The starting design was an 81-residue minibinder of helices and strands, set against a BFN domain-containing protein from an unclassified member of the Acidobacteriota. All structures and outcomes described here are predictions from a model, and none has been verified by measurement.

Target sequence: MKKRVFLFVGLFCIVAQPLVAQRPNDAVEVKVENLQATPLGVSVTLRAHNSRDRIQMMIGFPEGQSIALAMRHEKGPRPIAHDLFKDFLDRNGWQVQRVVIRALQGGTFMADLTLEKERETQVYDARPSDAMAIGLRYDAKIFVNKEVFEQQKQEEEREEVKPKEPDTLRL

Starting binder: MSSSERNRRFIARVLKNYLKRRLEGYPNLRDIRVRFDEDGIIRIIFSTKSGRRYELTEPYAELNAGRLARILRKIREALGE

The binder's first helix lay across the target, with F10 against target Q56, M57 and M58, V14 against L40 and M58, and N7 hydrogen-bonded to Q56. Along the same helix, R6, R13 and K16 formed salt bridges with the target's E156, E155 and E159, respectively.

The binder's third strand ran alongside the target's C-terminal tail, with R53 and E55 making backbone hydrogen bonds to target L169 and L171. Binder F46, Y54, L56 and A78 gathered around L171, while Y60 and L63, in a binder loop, rested on target P39.

Each design below was made from, and compared with, the best sequence up to that point, called the parent sequence.

## Design 1: M1E and R35W

M1E and R35W together were expected to weaken the complex. Neither original residue had a lasting contact with the target. The new glutamate had none either, and the tryptophan, on the first strand, only grazed target E165. Elsewhere, binder R43 came close to the like-charged target R170, and binder A78 lost touch with L171. Those indirect changes may explain the decline, and the pair was dropped.

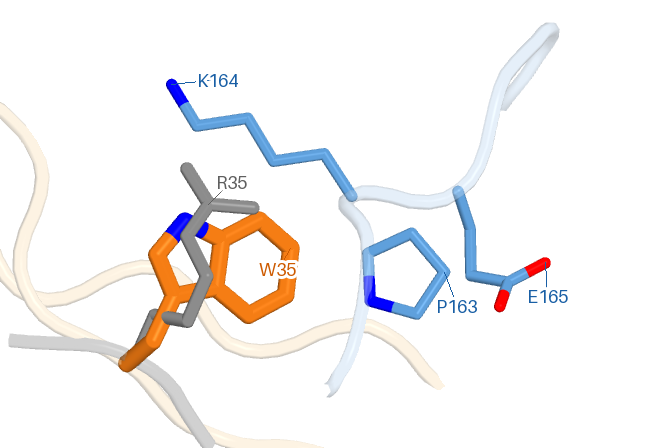
R35W near target P163, K164 and E165, with the old side chain in gray, the new one in orange and target residues in blue. Throughout, dashed lines are the polar contacts of just the one model drawn; the description keeps to bonds found in a majority of the models.

## Design 2: F46E and L56M

With F46E and L56M, the binder was predicted to perform about like the parent sequence. Both positions, on neighboring strands, had cradled target L171. Methionine kept that contact, while glutamate barely reached the leucine. Trading an aromatic ring for a charge beside a hydrophobic residue is often costly, so the remaining neighbors may have been enough to hold L171. Neither mutation was kept.

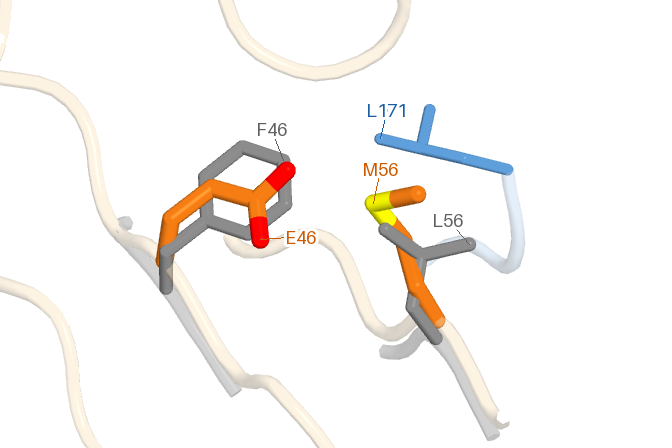
F46E and L56M beside target L171.

## Design 3: R6W and L63M

The R6W and L63M variant was modelled to bind much more weakly. Tryptophan lay against target R54 and Q56 and hydrogen-bonded to E156, but it could not reproduce arginine's salt bridge to that glutamate. Methionine stayed on target P39, as leucine had, and binder A78 came away from L171. The lost charge pair is a plausible cause, although R6W was not tested alone. The parent sequence stood.

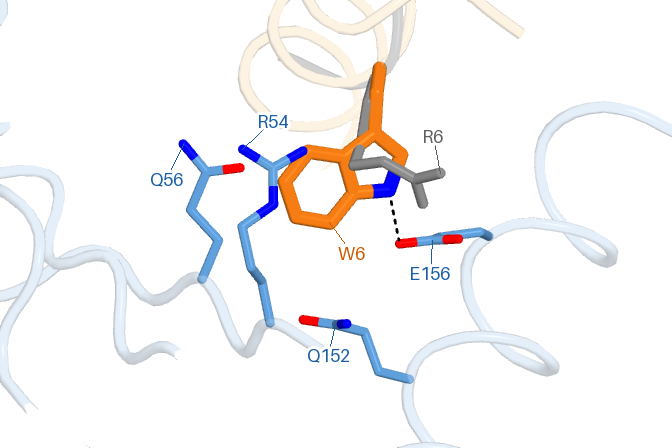
R6W among target R54, Q56, Q152 and E156.

## Design 4: N7H and F10I

N7H and F10I sent predicted binding far below that of the parent sequence. The model could no longer place the binder reliably, so there were no new contacts to interpret. The pair had replaced both the asparagine bonded to target Q56 and the ring covering Q56, M57 and M58. A bulkier histidine and a shorter, branched isoleucine may have fitted that surface poorly. Both were discarded.

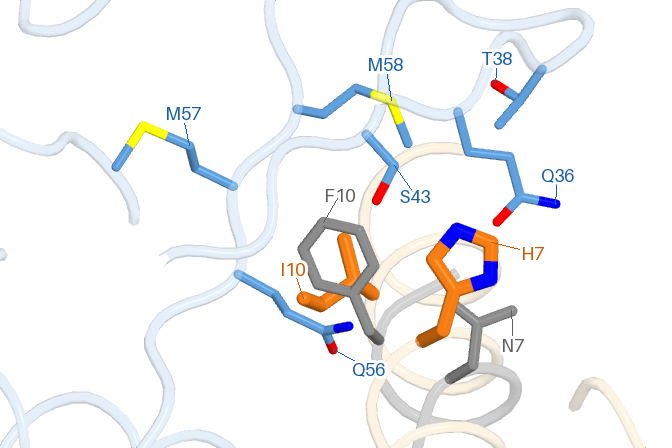
N7H and F10I with target T38, S43, Q56, M57 and M58.

## Design 5: F10G and V14I

Following F10G and V14I, the computed complex showed severely impaired binding, and the binder's position was again uncertain. These residues sat one helical turn apart and had shared target M58, with V14 also reaching L40. Glycine removes the side chain entirely and tends to destabilize helices, making it the likelier culprit, though the extra bulk of isoleucine could have contributed. Neither went forward.

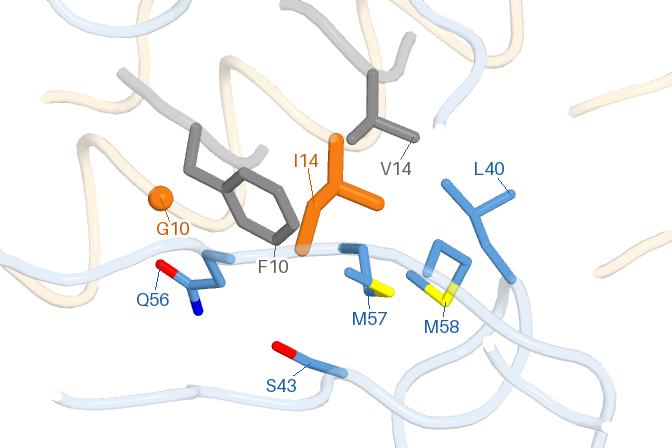
F10G and V14I with target L40, Q56, M57 and M58.

## Design 6: Y18R

The Y18R variant was predicted to engage the target more strongly than the parent sequence did. Tyrosine, farther along the first helix, had made no consistent contact. Arginine lay against target L40 and hydrogen-bonded to its backbone. Its long, flexible side chain offers a hydrocarbon stem and a hydrogen-bond donor at the tip, a combination that apparently suited this loop. Although binder A78 lost its contact with L171, Y18R joined the parent sequence.

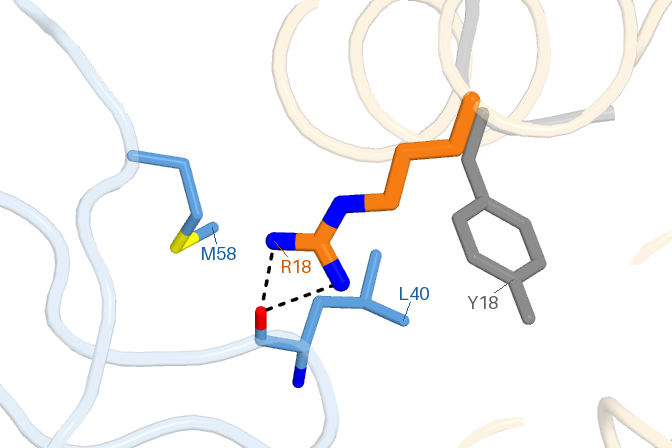
Y18R beside target L40 and M58.

## Design 7: N7T and L63E

N7T and L63E were expected to weaken the complex greatly. The shorter threonine only brushed target Q56, losing asparagine's hydrogen bond. Glutamate gave up the light contact that leucine had with target P39 and L40, a nonpolar patch with little to offer a negative charge. Either change could have been responsible. New contacts from binder L15 to target L40 and from A78 to L171 did not compensate, and the pair was dropped.

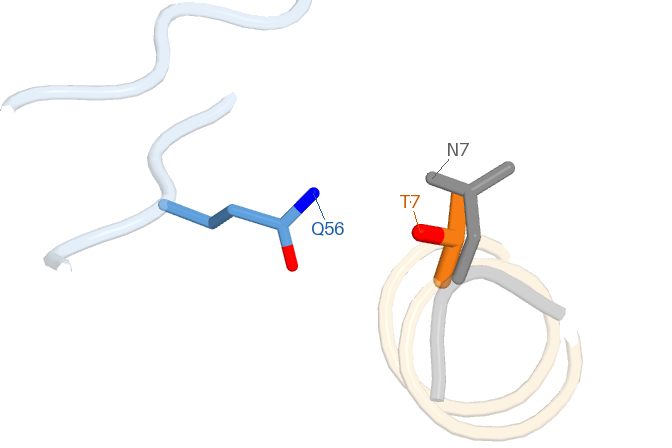
N7T beside target Q56.

## Design 8: L68K

With L68K, the modelled binder performed much like the parent sequence. This leucine on the second helix had only skimmed target L40. Lysine donated a hydrogen bond to the backbone of P39, and binder L15 settled against L40. An exposed hydrogen bond competes with water, which may be why it brought no clear gain. L68K was not kept.

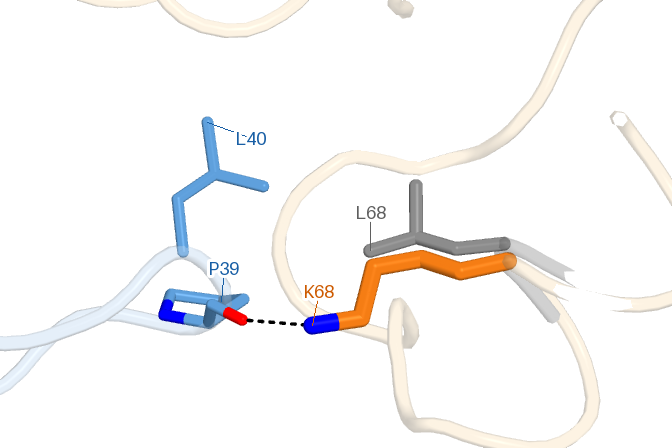
L68K beside target P39 and L40.

## Design 9: L15Y

All told, the L15Y variant was predicted to bind about the same. The larger tyrosine turned a glancing contact between the first helix and target L40 into a fuller one, and binder Y60 also reached L40. However, binder N7 lost its hydrogen bond to Q56. The gains and the loss may have cancelled, and leucine stayed.

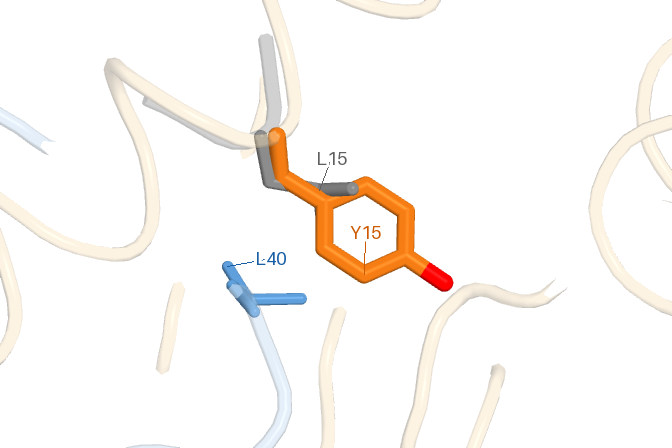
L15Y beside target L40.

## Design 10: R35M and R73E

R35M and R73E left computed binding level with the parent sequence. R35 had been leaning on target V161, a contact that methionine did not maintain. Position 73, on the second helix, stayed clear of the target with either charge. Both positions appeared peripheral, and neither mutation was carried forward.

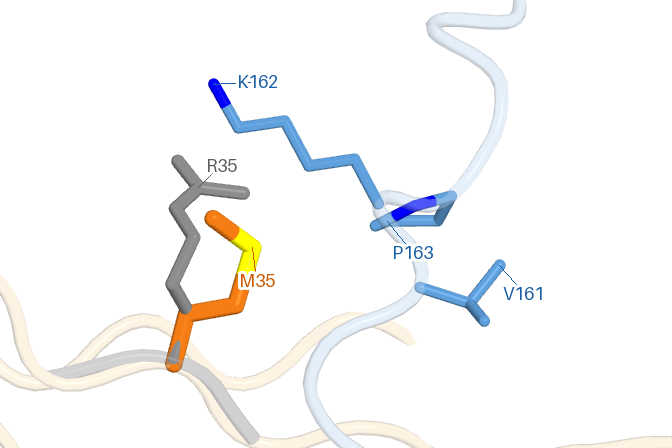
R35M near target V161, K162 and P163.

## Design 11: R13Y and R21N

Following R13Y and R21N, the complex showed impaired binding in the model. R13 had lain along target E155 and E159, forming a salt bridge with E155. Tyrosine still touched E155 and hydrogen-bonded to it, but lost both the charge pairing and the contact with E159. Asparagine gave up R21's faint contact with target T108. Removing positive charge opposite an acidic helix seems the likelier cause, though the mutations were not separated. Both were dropped.

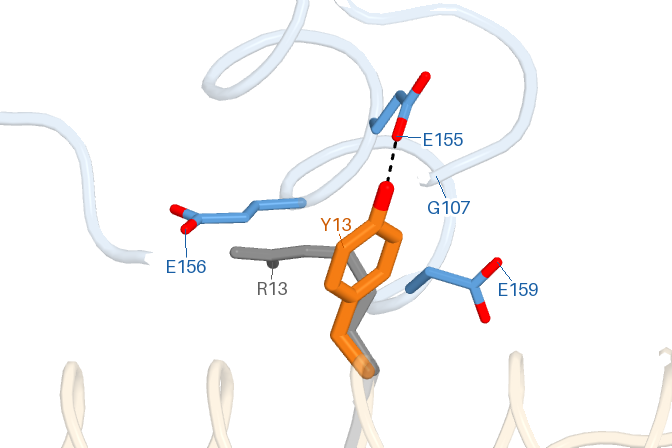
R13Y with target G107, E155, E156 and E159.

## Design 12: L63M and L68Q

The L63M and L68Q variant was predicted to engage the target more strongly than the parent sequence did. Leucine 63 had only brushed target P39 and L40, whereas the flexible, unbranched methionine settled against L40. Glutamine lightly touched both residues, where leucine 68 had grazed only L40. A closer fit around this loop may explain the gain, but neither mutation can take the credit alone. L63M had also appeared in the much weaker design 3, with a different partner and parent sequence. Both mutations joined Y18R in the parent sequence.

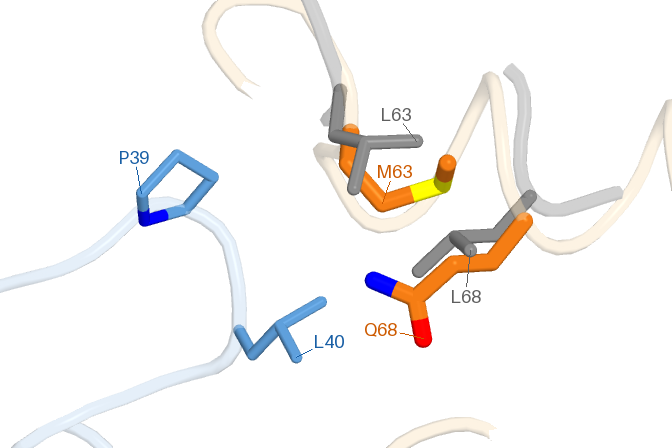
L63M and L68Q around target P39 and L40.

## Design 13: R18E

R18E was expected to weaken the complex. Glutamate lost both the contact with target L40 and the hydrogen bond to its backbone, and binder V14 slipped off L40 as well. A carboxylate is shorter than arginine's side chain and cannot donate a hydrogen bond to a backbone carbonyl. Together with the earlier tyrosine, this suggested that the position needed a donor with the right reach. R18 stayed.

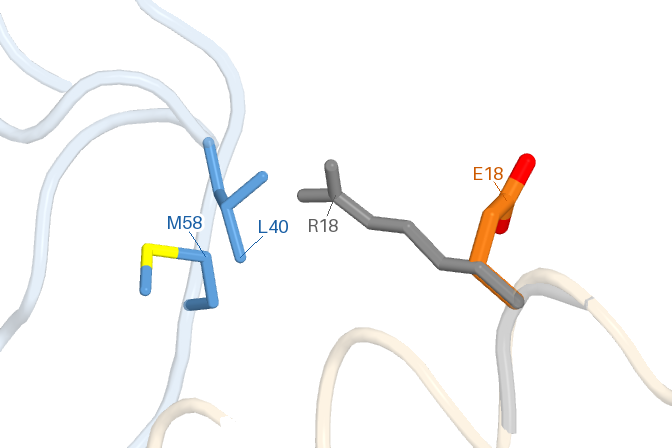
R18E beside target L40 and M58.

## Design 14: N17R and R53H

With N17R and R53H, the binder was computed to perform like the parent sequence. Arginine extended from the first helix onto target G106 and G107, which asparagine had scarcely reached. On the third strand, histidine kept the contact with target T168 and the backbone bond to L169, and also met E165. Binder R9 lost a contact with target E160. The added contacts brought no clear benefit, and neither mutation was kept.

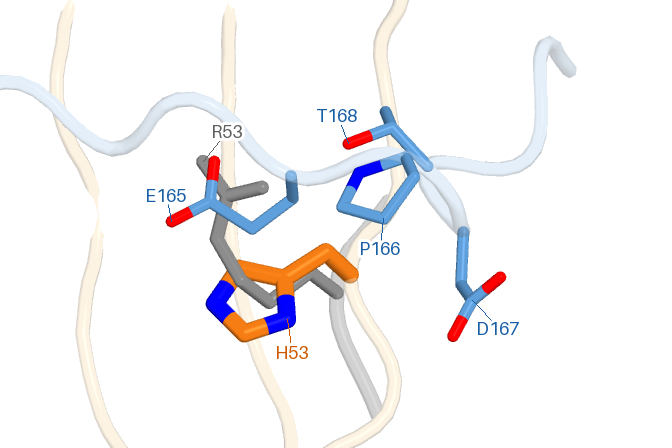
R53H alongside target E165, P166, D167 and T168.

## Design 15: S3E and R53H

The S3E and R53H variant was modelled to bind no differently. Glutamate, at the start of the first helix, formed a salt bridge with target R54 where serine had made no contact. However, binder R6 now pressed against that same arginine, bringing like charges together. Histidine behaved as before, binder R33 hydrogen-bonded to the backbone of target K162, and R9 again left E160. These changes may have balanced out, and the parent sequence stood.

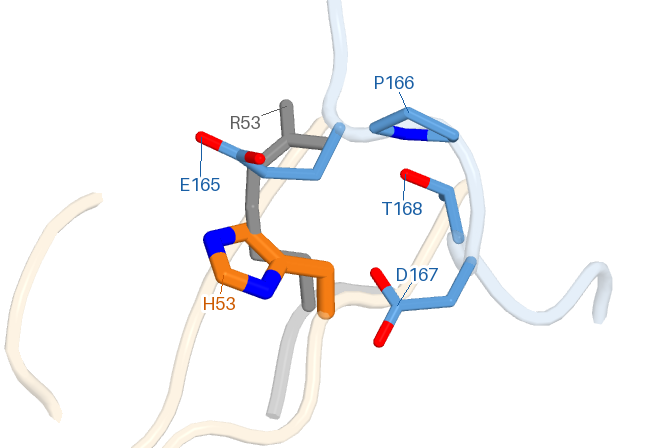
R53H with the target segment from E165 to T168.

## Design 16: R53H

R53H alone left predicted binding flat. Histidine again touched target E165 and T168 and preserved the bond to L169. That bond joins two backbones, which probably explains why it tolerated a different side chain. Arginine was retained.

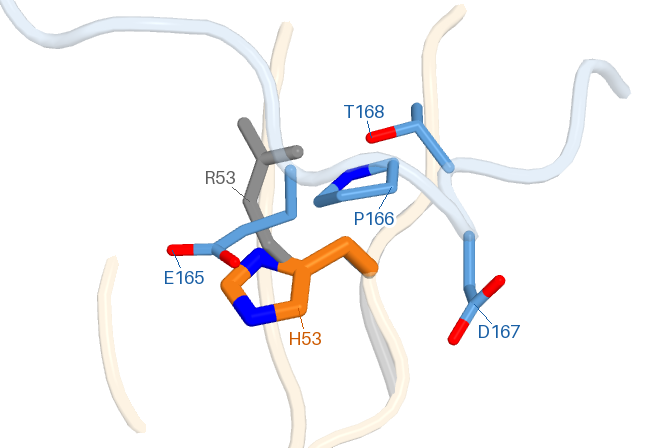
R53H near target E165, P166, D167 and T168.

## Design 17: S3E

Following S3E alone, the modelled complex showed essentially unchanged binding. The salt bridge to target R54 returned, as did the close approach of binder R6 to R54. The repulsion may have offset the attraction, or an exposed charge pair at the helix tip may simply have been worth little. S3E was not kept.

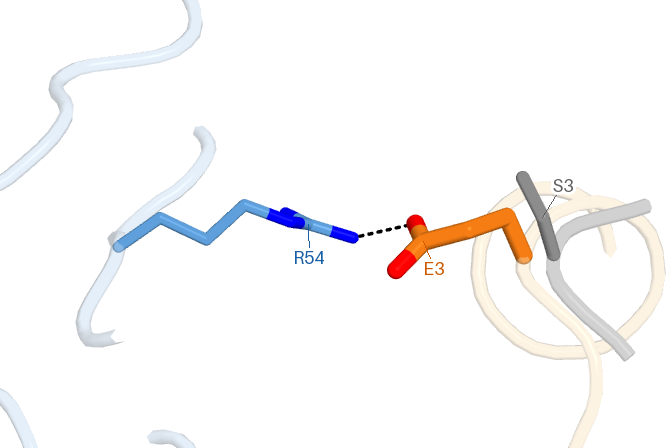
S3E beside target R54.

## Design 18: I45L

The I45L variant was predicted to engage the target about as strongly as the parent sequence did. Isoleucine, on the second strand, had no lasting target contact, and leucine only grazed T168. Binder R9 lost its contact with target E160. This conservative swap at the interface's edge was not adopted.

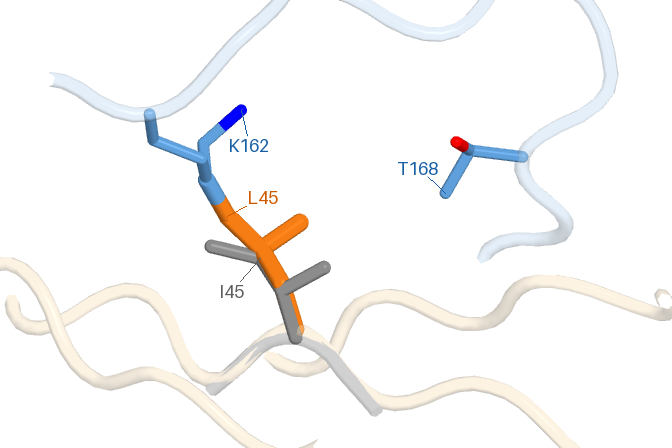
I45L near target K162 and T168.

## The resulting binder

The best sequence was design 12, carrying Y18R, L63M and L68Q. Its predicted binding was far better than that of the starting design, and its interface was modelled with confidence.

Final binder: MSSSERNRRFIARVLKNRLKRRLEGYPNLRDIRVRFDEDGIIRIIFSTKSGRRYELTEPYAEMNAGRQARILRKIREALGE

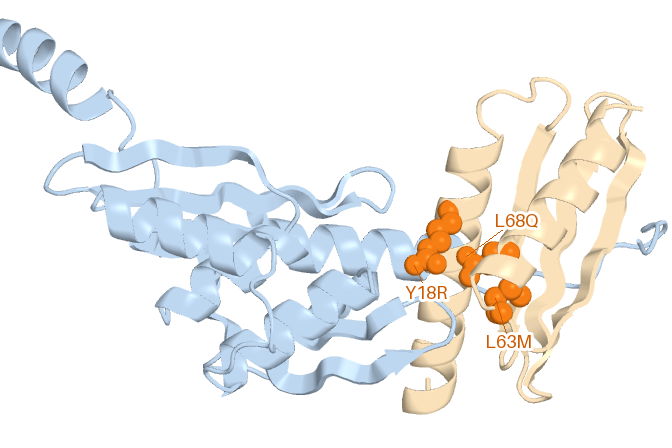
The whole final complex, with the target in pale blue, the binder in pale orange and the side chains that differ from the start as orange spheres.

## What this target wants

The predictions favor a binder helix with an aromatic residue at position 10 over target Q56, M57 and M58, valine at 14 against L40 and M58, and asparagine at 7 to bond with Q56. They also favor positive side chains at 6, 13 and 16, facing the target's E155, E156 and E159. Every design that replaced binder R6, N7, F10, R13 or V14 fared worse, although each carried two mutations, so individual contributions remain uncertain.

The predicted gains came around target P39 and L40. Arginine at binder position 18 had the clearest support, combining nonpolar contact with a hydrogen bond to the target backbone. Methionine at 63 and glutamine at 68 helped as a pair. Glutamate is best avoided at 18, and possibly at 63.

At the target's tail, the models kept the backbone pairing through binder positions 53 and 55, with Y54 and L56 against L171, but tolerated side-chain changes at 46, 53 and 56. Extra contacts at the edges made little difference. Overall, the predictions favor preserving the helix's hydrophobic center and positive charges while fitting closely around target L40.